Pairing a minibinder with an exposed strand of Rpo11

How does a small protein grip an exposed beta strand surrounded by mixed charges? Backbone hydrogen bonds can align the partners, but the side chains must suit acidic, basic and greasy neighbors at once. Our target is Rpo11, a subunit of archaeal DNA-directed RNA polymerase. All structures here are modeled, and the effects on binding are estimates that no experiment has tested.

Target: MAQLSLQYYFCIITTFIKDLFSKNNMLIEFLKDEKEEAKMKFPNENAIFANALKDELWSTKGVEIVTLDKRHPLVGNPELVVHGKEPRKLIKTAAQNLKKNVEEFEKAILKEI

Starting binder, 64 residues: QNYREIRFSELSPENQRLIMDAVRRHLGDREGRIDIDMPLKGGIRARIDVERKDGRYYLTVYVN

Here is the predicted structure of the unmutated complex.
Amino acid sequence: MAQLSLQYYFCIITTFIKDLFSKNNMLIEFLKDEKEEAKMKFPNENAIFANALKDELWSTKGVEIVTLDKRHPLVGNPELVVHGKEPRKLIKTAAQNLKKNVEEFEKAILKEI
Amino acid sequence: QNYREIRFSELSPENQRLIMDAVRRHLGDREGRIDIDMPLKGGIRARIDVERKDGRYYLTVYVN
């Protein structure tokens, strides 16, 4: 009875986090796509994901510099810049690690329910 | 790694220049806010929160 209420809470939180990271309707535009530099523009509604990807990139081997231009909060589509060899590969690695981290978090939380 | 805030003036002159070069390159004279993660001299890794407002730069620097 009390466990059902807690289960609903964790389901809602878990579903919200999963939807944040698994949605396929992000419209990302590459403003630069060079051998050692990539620049991506994110929709403003995906600013939290852009921030998470920046943090993961800074822990990715081969990344030299990462910047996130937040732009004006009311106008801005954030822009993420990655410096390093083969930046598309670095971005893919960071995104895969981020996905894995979310999946591990989900497993850990579901065990506690 | 645990990052701690450091005063910009406590950084070496070369690290100050590296940060300002990055700020000018990535934000320039635009009003706005940018986060920069970059290496510094001496094996230090930095996270820098930059805002340009009313023609002035405001920096918060974190190092490990």

The binder's first strand pairs with the target's backbone at Val66, Leu68 and Lys70. Its helix rests against target Thr67 and His83, while its second strand reaches a target helix bearing Lys54, Asp55 and Trp58. Every swap is in the binder, and each design is compared with the reference, the best so far, beginning with this sequence.

1. Should we prioritize Arg25Tyr + Ile34Leu? Result: Yes, predicted binding rises. In the binder's helix, Arg25 has no steady partner, whereas Tyr25 hydrogen-bonds to target Lys32 and Glu37 and lies against the latter. Binder His26 gains contact with target Val81 and a hydrogen bond to His83. On the first strand, Leu34 keeps isoleucine's contact with target Asp69 but loses Thr67. Better helix anchoring may explain the gain, though the swaps are not separated. Both enter the reference.

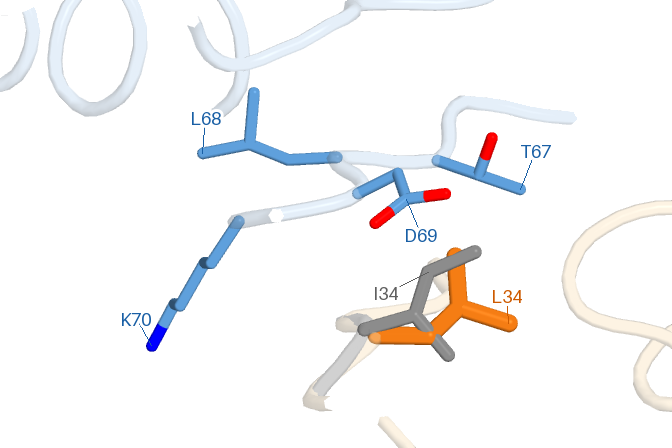
Ile34Leu beside target Thr67, Leu68, Asp69 and Lys70, with the old side chain gray, the new one orange and target residues blue. Dashes in these pictures mark polar contacts in a single prediction; the discussion ignores those that don't recur across predictions.

2. Does Tyr25Trp + Asp37Arg improve binding? Result: No, it is predicted to make binding worse. Trp25 lacks tyrosine's hydroxyl and finds no lasting contact. On the first strand, Arg37 keeps the backbone bond to target Val66, but replaces a salt bridge to target Lys54 with a like-charge pairing. Binder Arg47 also loses its bridge to target Asp55. Either swap could contribute, and the reference stands.

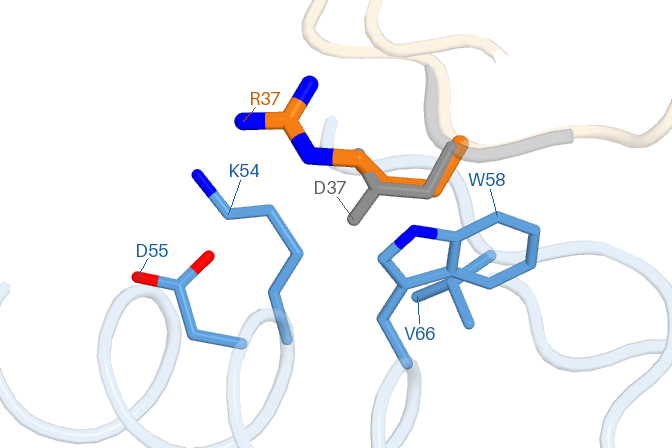
Asp37Arg with target Lys54, Asp55, Trp58 and Val66.

3. Does Arg33Lys + Leu34Ile make the binder stickier? Result: No, less sticky in the model. Lys33 retains the backbone bond to target Lys70 but loses arginine's packing against it. Ile34 meets target Asp69 just as leucine does, while binder His26 loses its hydrogen bond to target His83. Small losses may add up here, and we keep neither swap.

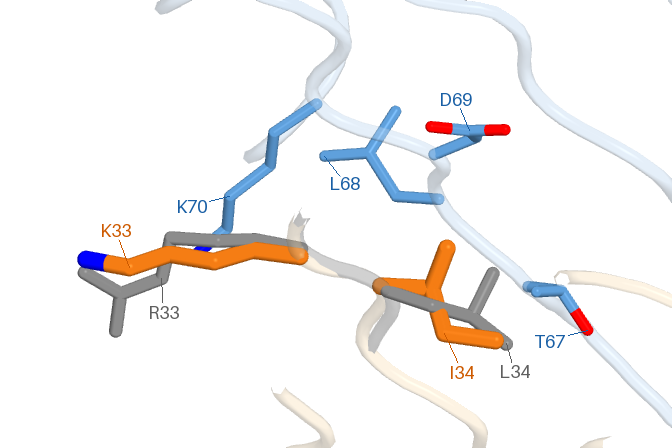
Arg33Lys + Leu34Ile with target Thr67, Leu68, Asp69 and Lys70.

4. Does Leu27Asn + Met38Ile hold the target more firmly than the reference does? Result: No, far less firmly by prediction. The model cannot place this binder reliably, so only the old contacts guide us. Leu27, in the helix, merely grazes target Asp69, and Met38, on the first strand, rests on target Ile65. A polar asparagine might unsettle the binder's fold, or branched isoleucine might fit poorly where flexible methionine lies.

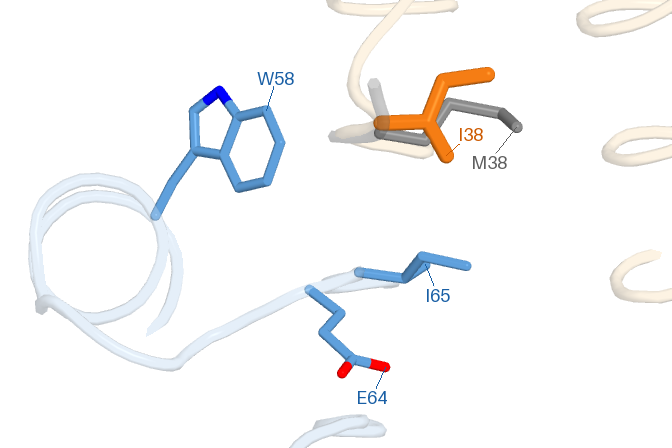
Met38Ile with target Trp58, Glu64 and Ile65.

5. Before we order Glu5Gln + Arg33Tyr, does it hurt binding? Result: No, it is predicted to help. Loop position 5 has no steady target contact with either side chain. Tyr33 preserves both the backbone bond and the packing with target Lys70, while removing a positive charge beside that lysine. Relief of repulsion is a plausible contribution, although Gln5 could act indirectly. Both swaps join the reference.

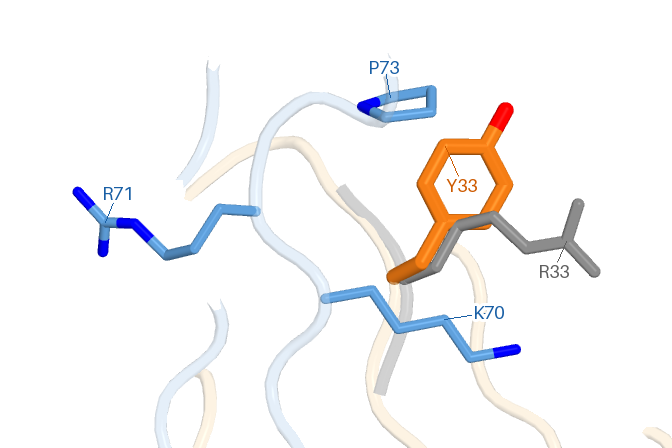
Arg33Tyr with target Lys70, Arg71 and Pro73.

6. Does Asp37Pro + Pro39Lys deserve priority? Result: No, predicted binding falls sharply. No dependable bound arrangement emerges. In the reference, binder Asp37 pairs with the backbone of target Val66, while Pro39, farther along the strand, only brushes target Trp58, Glu64 and Ile65. Proline has no amide hydrogen to donate, so at 37 it could break the strand pairing. The share due to Lys39 is unknown.

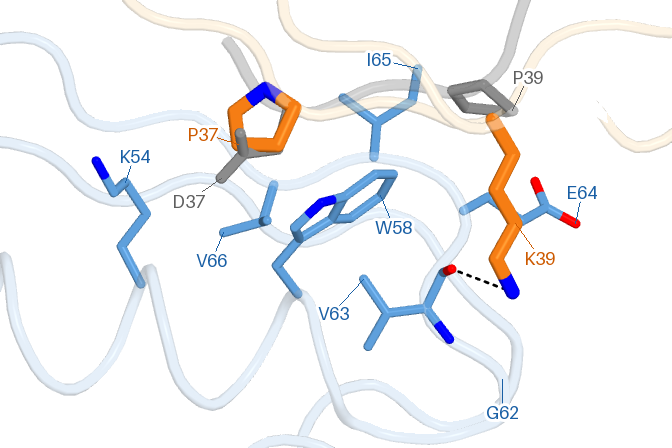
Asp37Pro + Pro39Lys with target Lys54, Trp58 and the stretch from Gly62 to Val66.

7. Does Arg30Met + Asp37Ile improve binding? Result: No, the prediction is much worse. Here too the binder's placement is uncertain. The swaps remove the charges behind two salt bridges, from binder loop residue Arg30 to target Asp69 and from binder Asp37 to target Lys54. Losing both, or putting greasy bulk among charged neighbors, might be responsible, but we have no new contacts to inspect.

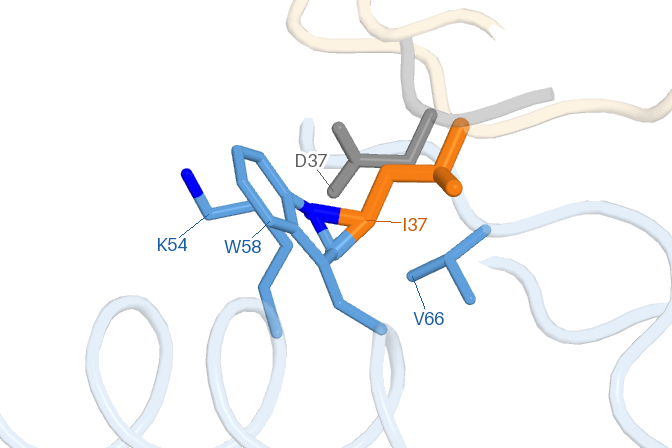
Asp37Ile with target Lys54, Trp58 and Val66.

8. Is the binder stickier with Arg30Ala + Pro39Leu? Result: No, it is expected to be about equally sticky. Ala30 gives up the bridge to target Asp69, but also the like-charge encounter with target Arg71. Leu39 leans on target Trp58 and adds a backbone hydrogen bond to Glu64, while binder Arg47 loses its bridge to target Asp55. Gains and losses may cancel, and the reference stays.

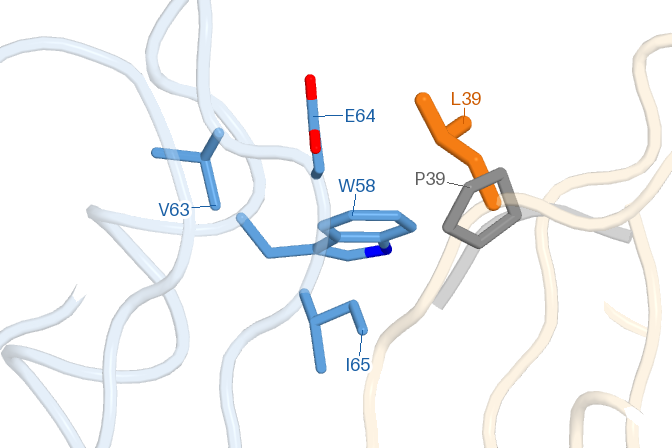
Pro39Leu with target Trp58, Val63, Glu64 and Ile65.

9. Would His26Asp + Asp35Leu leave the target more firmly bound? Result: No, much less firmly in the model. Asp26 hydrogen-bonds to target Thr67, but abandons Val81 and His83 and brings negative charge near the target's Glu37. On the first strand, Leu35 nestles against target Lys54, Leu68 and Lys70, yet cannot replace aspartate's salt bridge to Lys70. The added packing apparently fails to compensate for poorer charge matching.

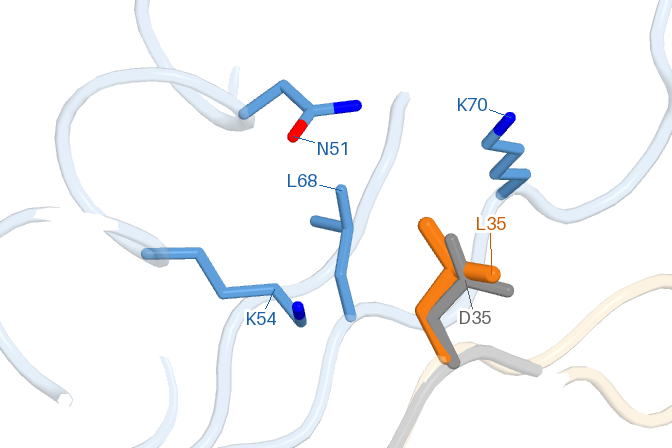
Asp35Leu with target Asn51, Lys54, Leu68 and Lys70.

10. Would ordering Tyr25His + Met38Leu cost us binding? Result: Yes, predicted binding suffers badly. The shorter His25 keeps none of tyrosine's contacts with target Lys32 and Glu37. Leu38 still touches target Ile65, as methionine does, so the contacts reveal no defect there. Both replacements for Met38 accompany large losses, which hints that its shape matters, but neither comes alone.

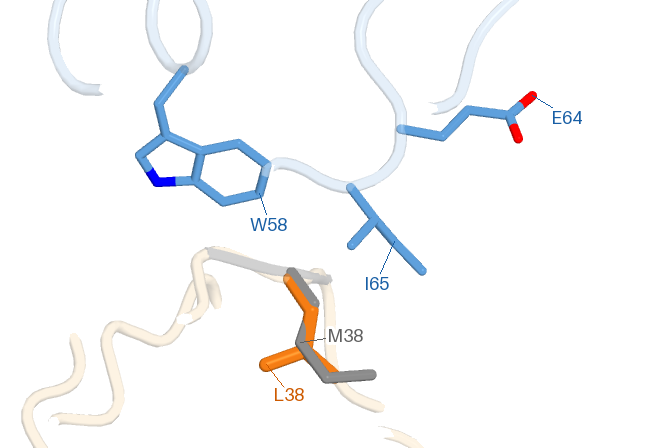
Met38Leu with target Trp58, Glu64 and Ile65.

11. Should Tyr3Ser + Ile36His move up our list? Result: No, computed binding drops steeply. Ser3 loses the hydrogen bond that the binder's loop tyrosine makes to target Trp58. On the first strand, His36 keeps contact with target Thr67 and adds a hydrogen bond to it. However, binder Tyr25 lets go of target Glu37, and binder His26 loses its bond to target His83. Perhaps the polar ring disturbs how the helix sits.

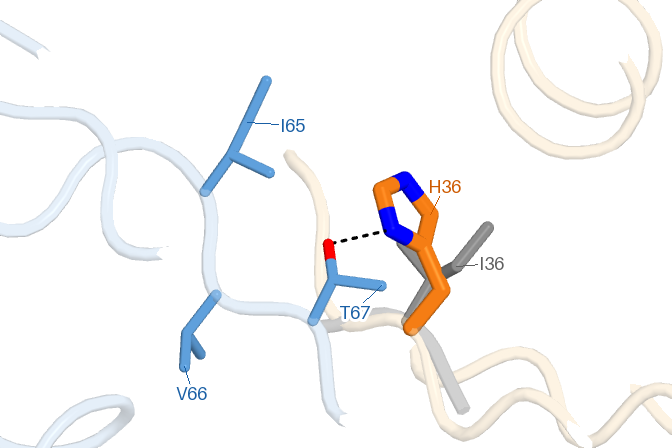
Ile36His with target Ile65, Val66 and Thr67.

12. Does Asp37Gly + Arg45Glu improve binding? Result: No, it is predicted to make binding far worse. Gly37 keeps the backbone bond to target Val66, but loses the Lys54 bridge and the packing against Trp58 and Val66. On the second strand, Glu45 still touches target Trp58, without arginine's hydrogen bond to its backbone. A weaker hold around that tryptophan and a floppier strand are both plausible causes.

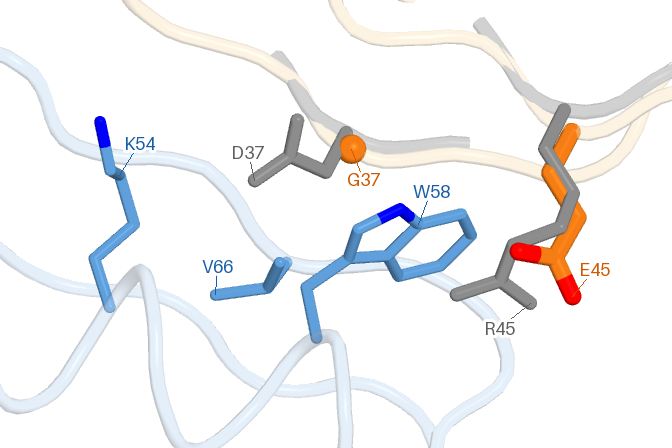
Asp37Gly + Arg45Glu with target Lys54, Trp58 and Val66.

13. Does Tyr33His + Arg47Phe make the binder stickier? Result: No, it is modeled as less sticky. His33 preserves tyrosine's backbone bond and packing with target Lys70. On the second strand, Phe47 forfeits the salt bridge to target Asp55 and only skims Lys54, and binder Asp37 stops packing against target Val66. The visible losses center on position 47, though the smaller ring at 33 may also matter.

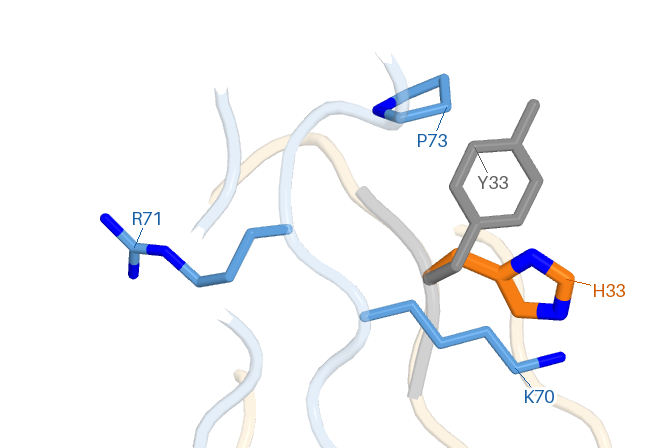
Tyr33His with target Lys70, Arg71 and Pro73.

14. Is the target held more firmly with Tyr25Glu + Asp37Ala? Result: No, about as firmly by prediction. Glu25 trades tyrosine's hydrogen bonds for a like charge near target Glu37. Ala37 loses the bridge to target Lys54, but sheds the repulsion from Asp55 and retains Trp58 packing and the Val66 backbone bond. Binder Asp35 now bridges to target Lys54, which may compensate. The contacts do not fully explain this tolerance, but it shows that neither Tyr25 nor Asp37 is indispensable in the model. The reference is unchanged.

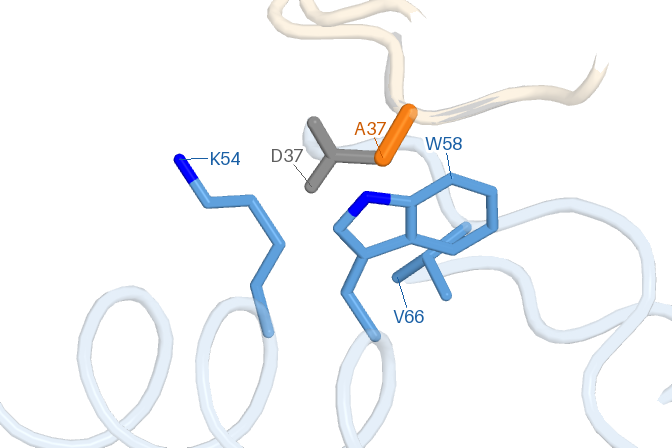
Asp37Ala with target Lys54, Trp58 and Val66.

15. Before Pro39Ala + Lys41Pro goes on the order sheet, does it hurt binding? Result: No, it is expected to help. Ala39 has the amide hydrogen that proline lacks, and it extends the strand pairing with a backbone bond to target Glu64. Position 41 has no steady target contact before or after, though proline might stiffen its loop. Binder Arg47 loses its bridge to target Asp55. Leu39 makes the same backbone bond in design 8 without a net gain, so the accompanying swaps or side-chain size may matter. Both swaps enter the reference.

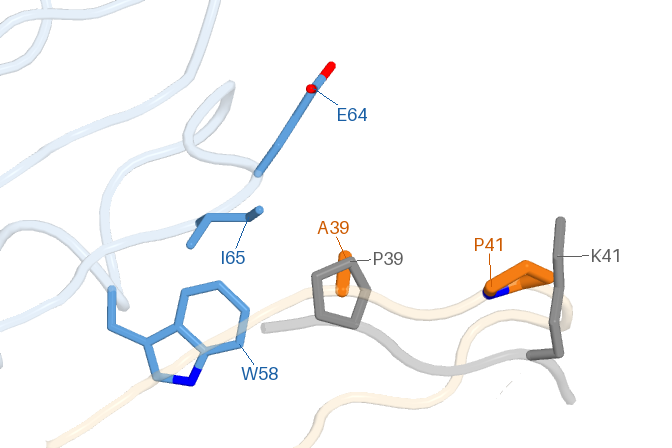
Pro39Ala + Lys41Pro with target Trp58, Glu64 and Ile65.

16. Should we prioritize Asp35Ser + Ala46Leu? Result: No, predicted binding falls a long way. Ser35 keeps the backbone bond to target Leu68 and hydrogen-bonds to Lys54, but loses the Lys70 salt bridge, as Leu35 does in design 9. Leu46, on the second strand, hardly meets target Trp58, just like alanine, though its bulk could crowd the binder's own fold. Binder Arg47 regains its bridge to target Asp55 without rescuing the design.

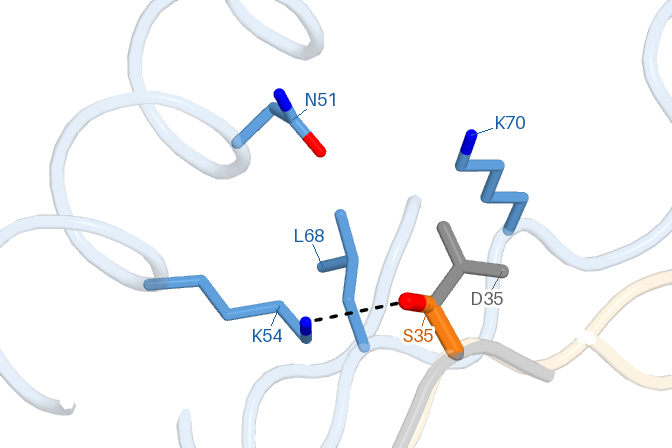
Asp35Ser with target Asn51, Lys54, Leu68 and Lys70.

17. Does Arg30Trp + Arg47Phe improve binding? Result: No, computed binding is much worse. Trp30 lies against target Arg71 but gives up the bridge to Asp69. Position 47 goes from grazing target Trp58 to grazing Lys54. Since Ala30 is tolerated in design 8, hydrophobic bulk at 30 may matter more than the missing bridge, and Phe47 again accompanies a loss.

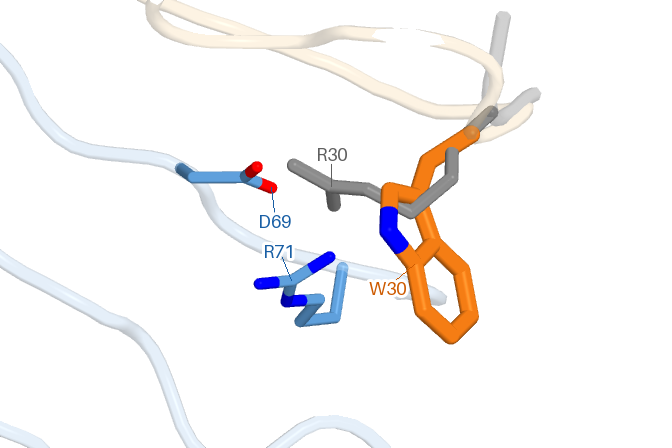
Arg30Trp with target Asp69 and Arg71.

The best binder overall is design 15, carrying Glu5Gln + Arg25Tyr + Arg33Tyr + Ile34Leu + Pro39Ala + Lys41Pro. It is predicted to bind far better than the starting binder, with a confidently modeled interface.

Final binder: QNYRQIRFSELSPENQRLIMDAVRYHLGDREGYLDIDMALPGGIRARIDVERKDGRYYLTVYVN

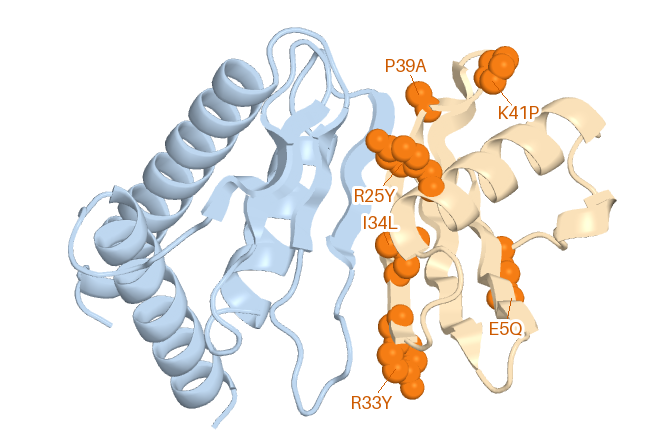
The final complex, with the target pale blue, the binder pale orange and side chains that differ from the start as orange spheres.

What, then, does this target want? The predictions favor continuous strand pairing, with binder positions 33, 35, 37 and 39 bonded to the backbone of target Lys70, Leu68, Val66 and Glu64. Along that strand they favor uncharged Tyr33 and acidic Asp35 beside target Lys70, a small aspartate or alanine at 37, and alanine at 39 with proline in the following loop. Hydrophobic Leu34, Ile36 and Met38 cover target Asp69, Thr67 and Ile65.

On the flanks, the favored binder sets His26 against target Thr67, Val81 and His83, and Tyr25 against target Lys32 and Glu37, although glutamate at 25 is tolerated alongside Ala37. Binder Tyr3 and Arg45 hydrogen-bond to target Trp58, and Arg30 bridges to target Asp69.

The predictions argue against proline within the paired strand, glycine or larger side chains at 37, removing the acid at 35 or the histidine at 26, branched replacements for Met38, and bulky hydrophobic residues at 30 or 47. Because every swap comes with a partner, these preferences remain inferences from pairs.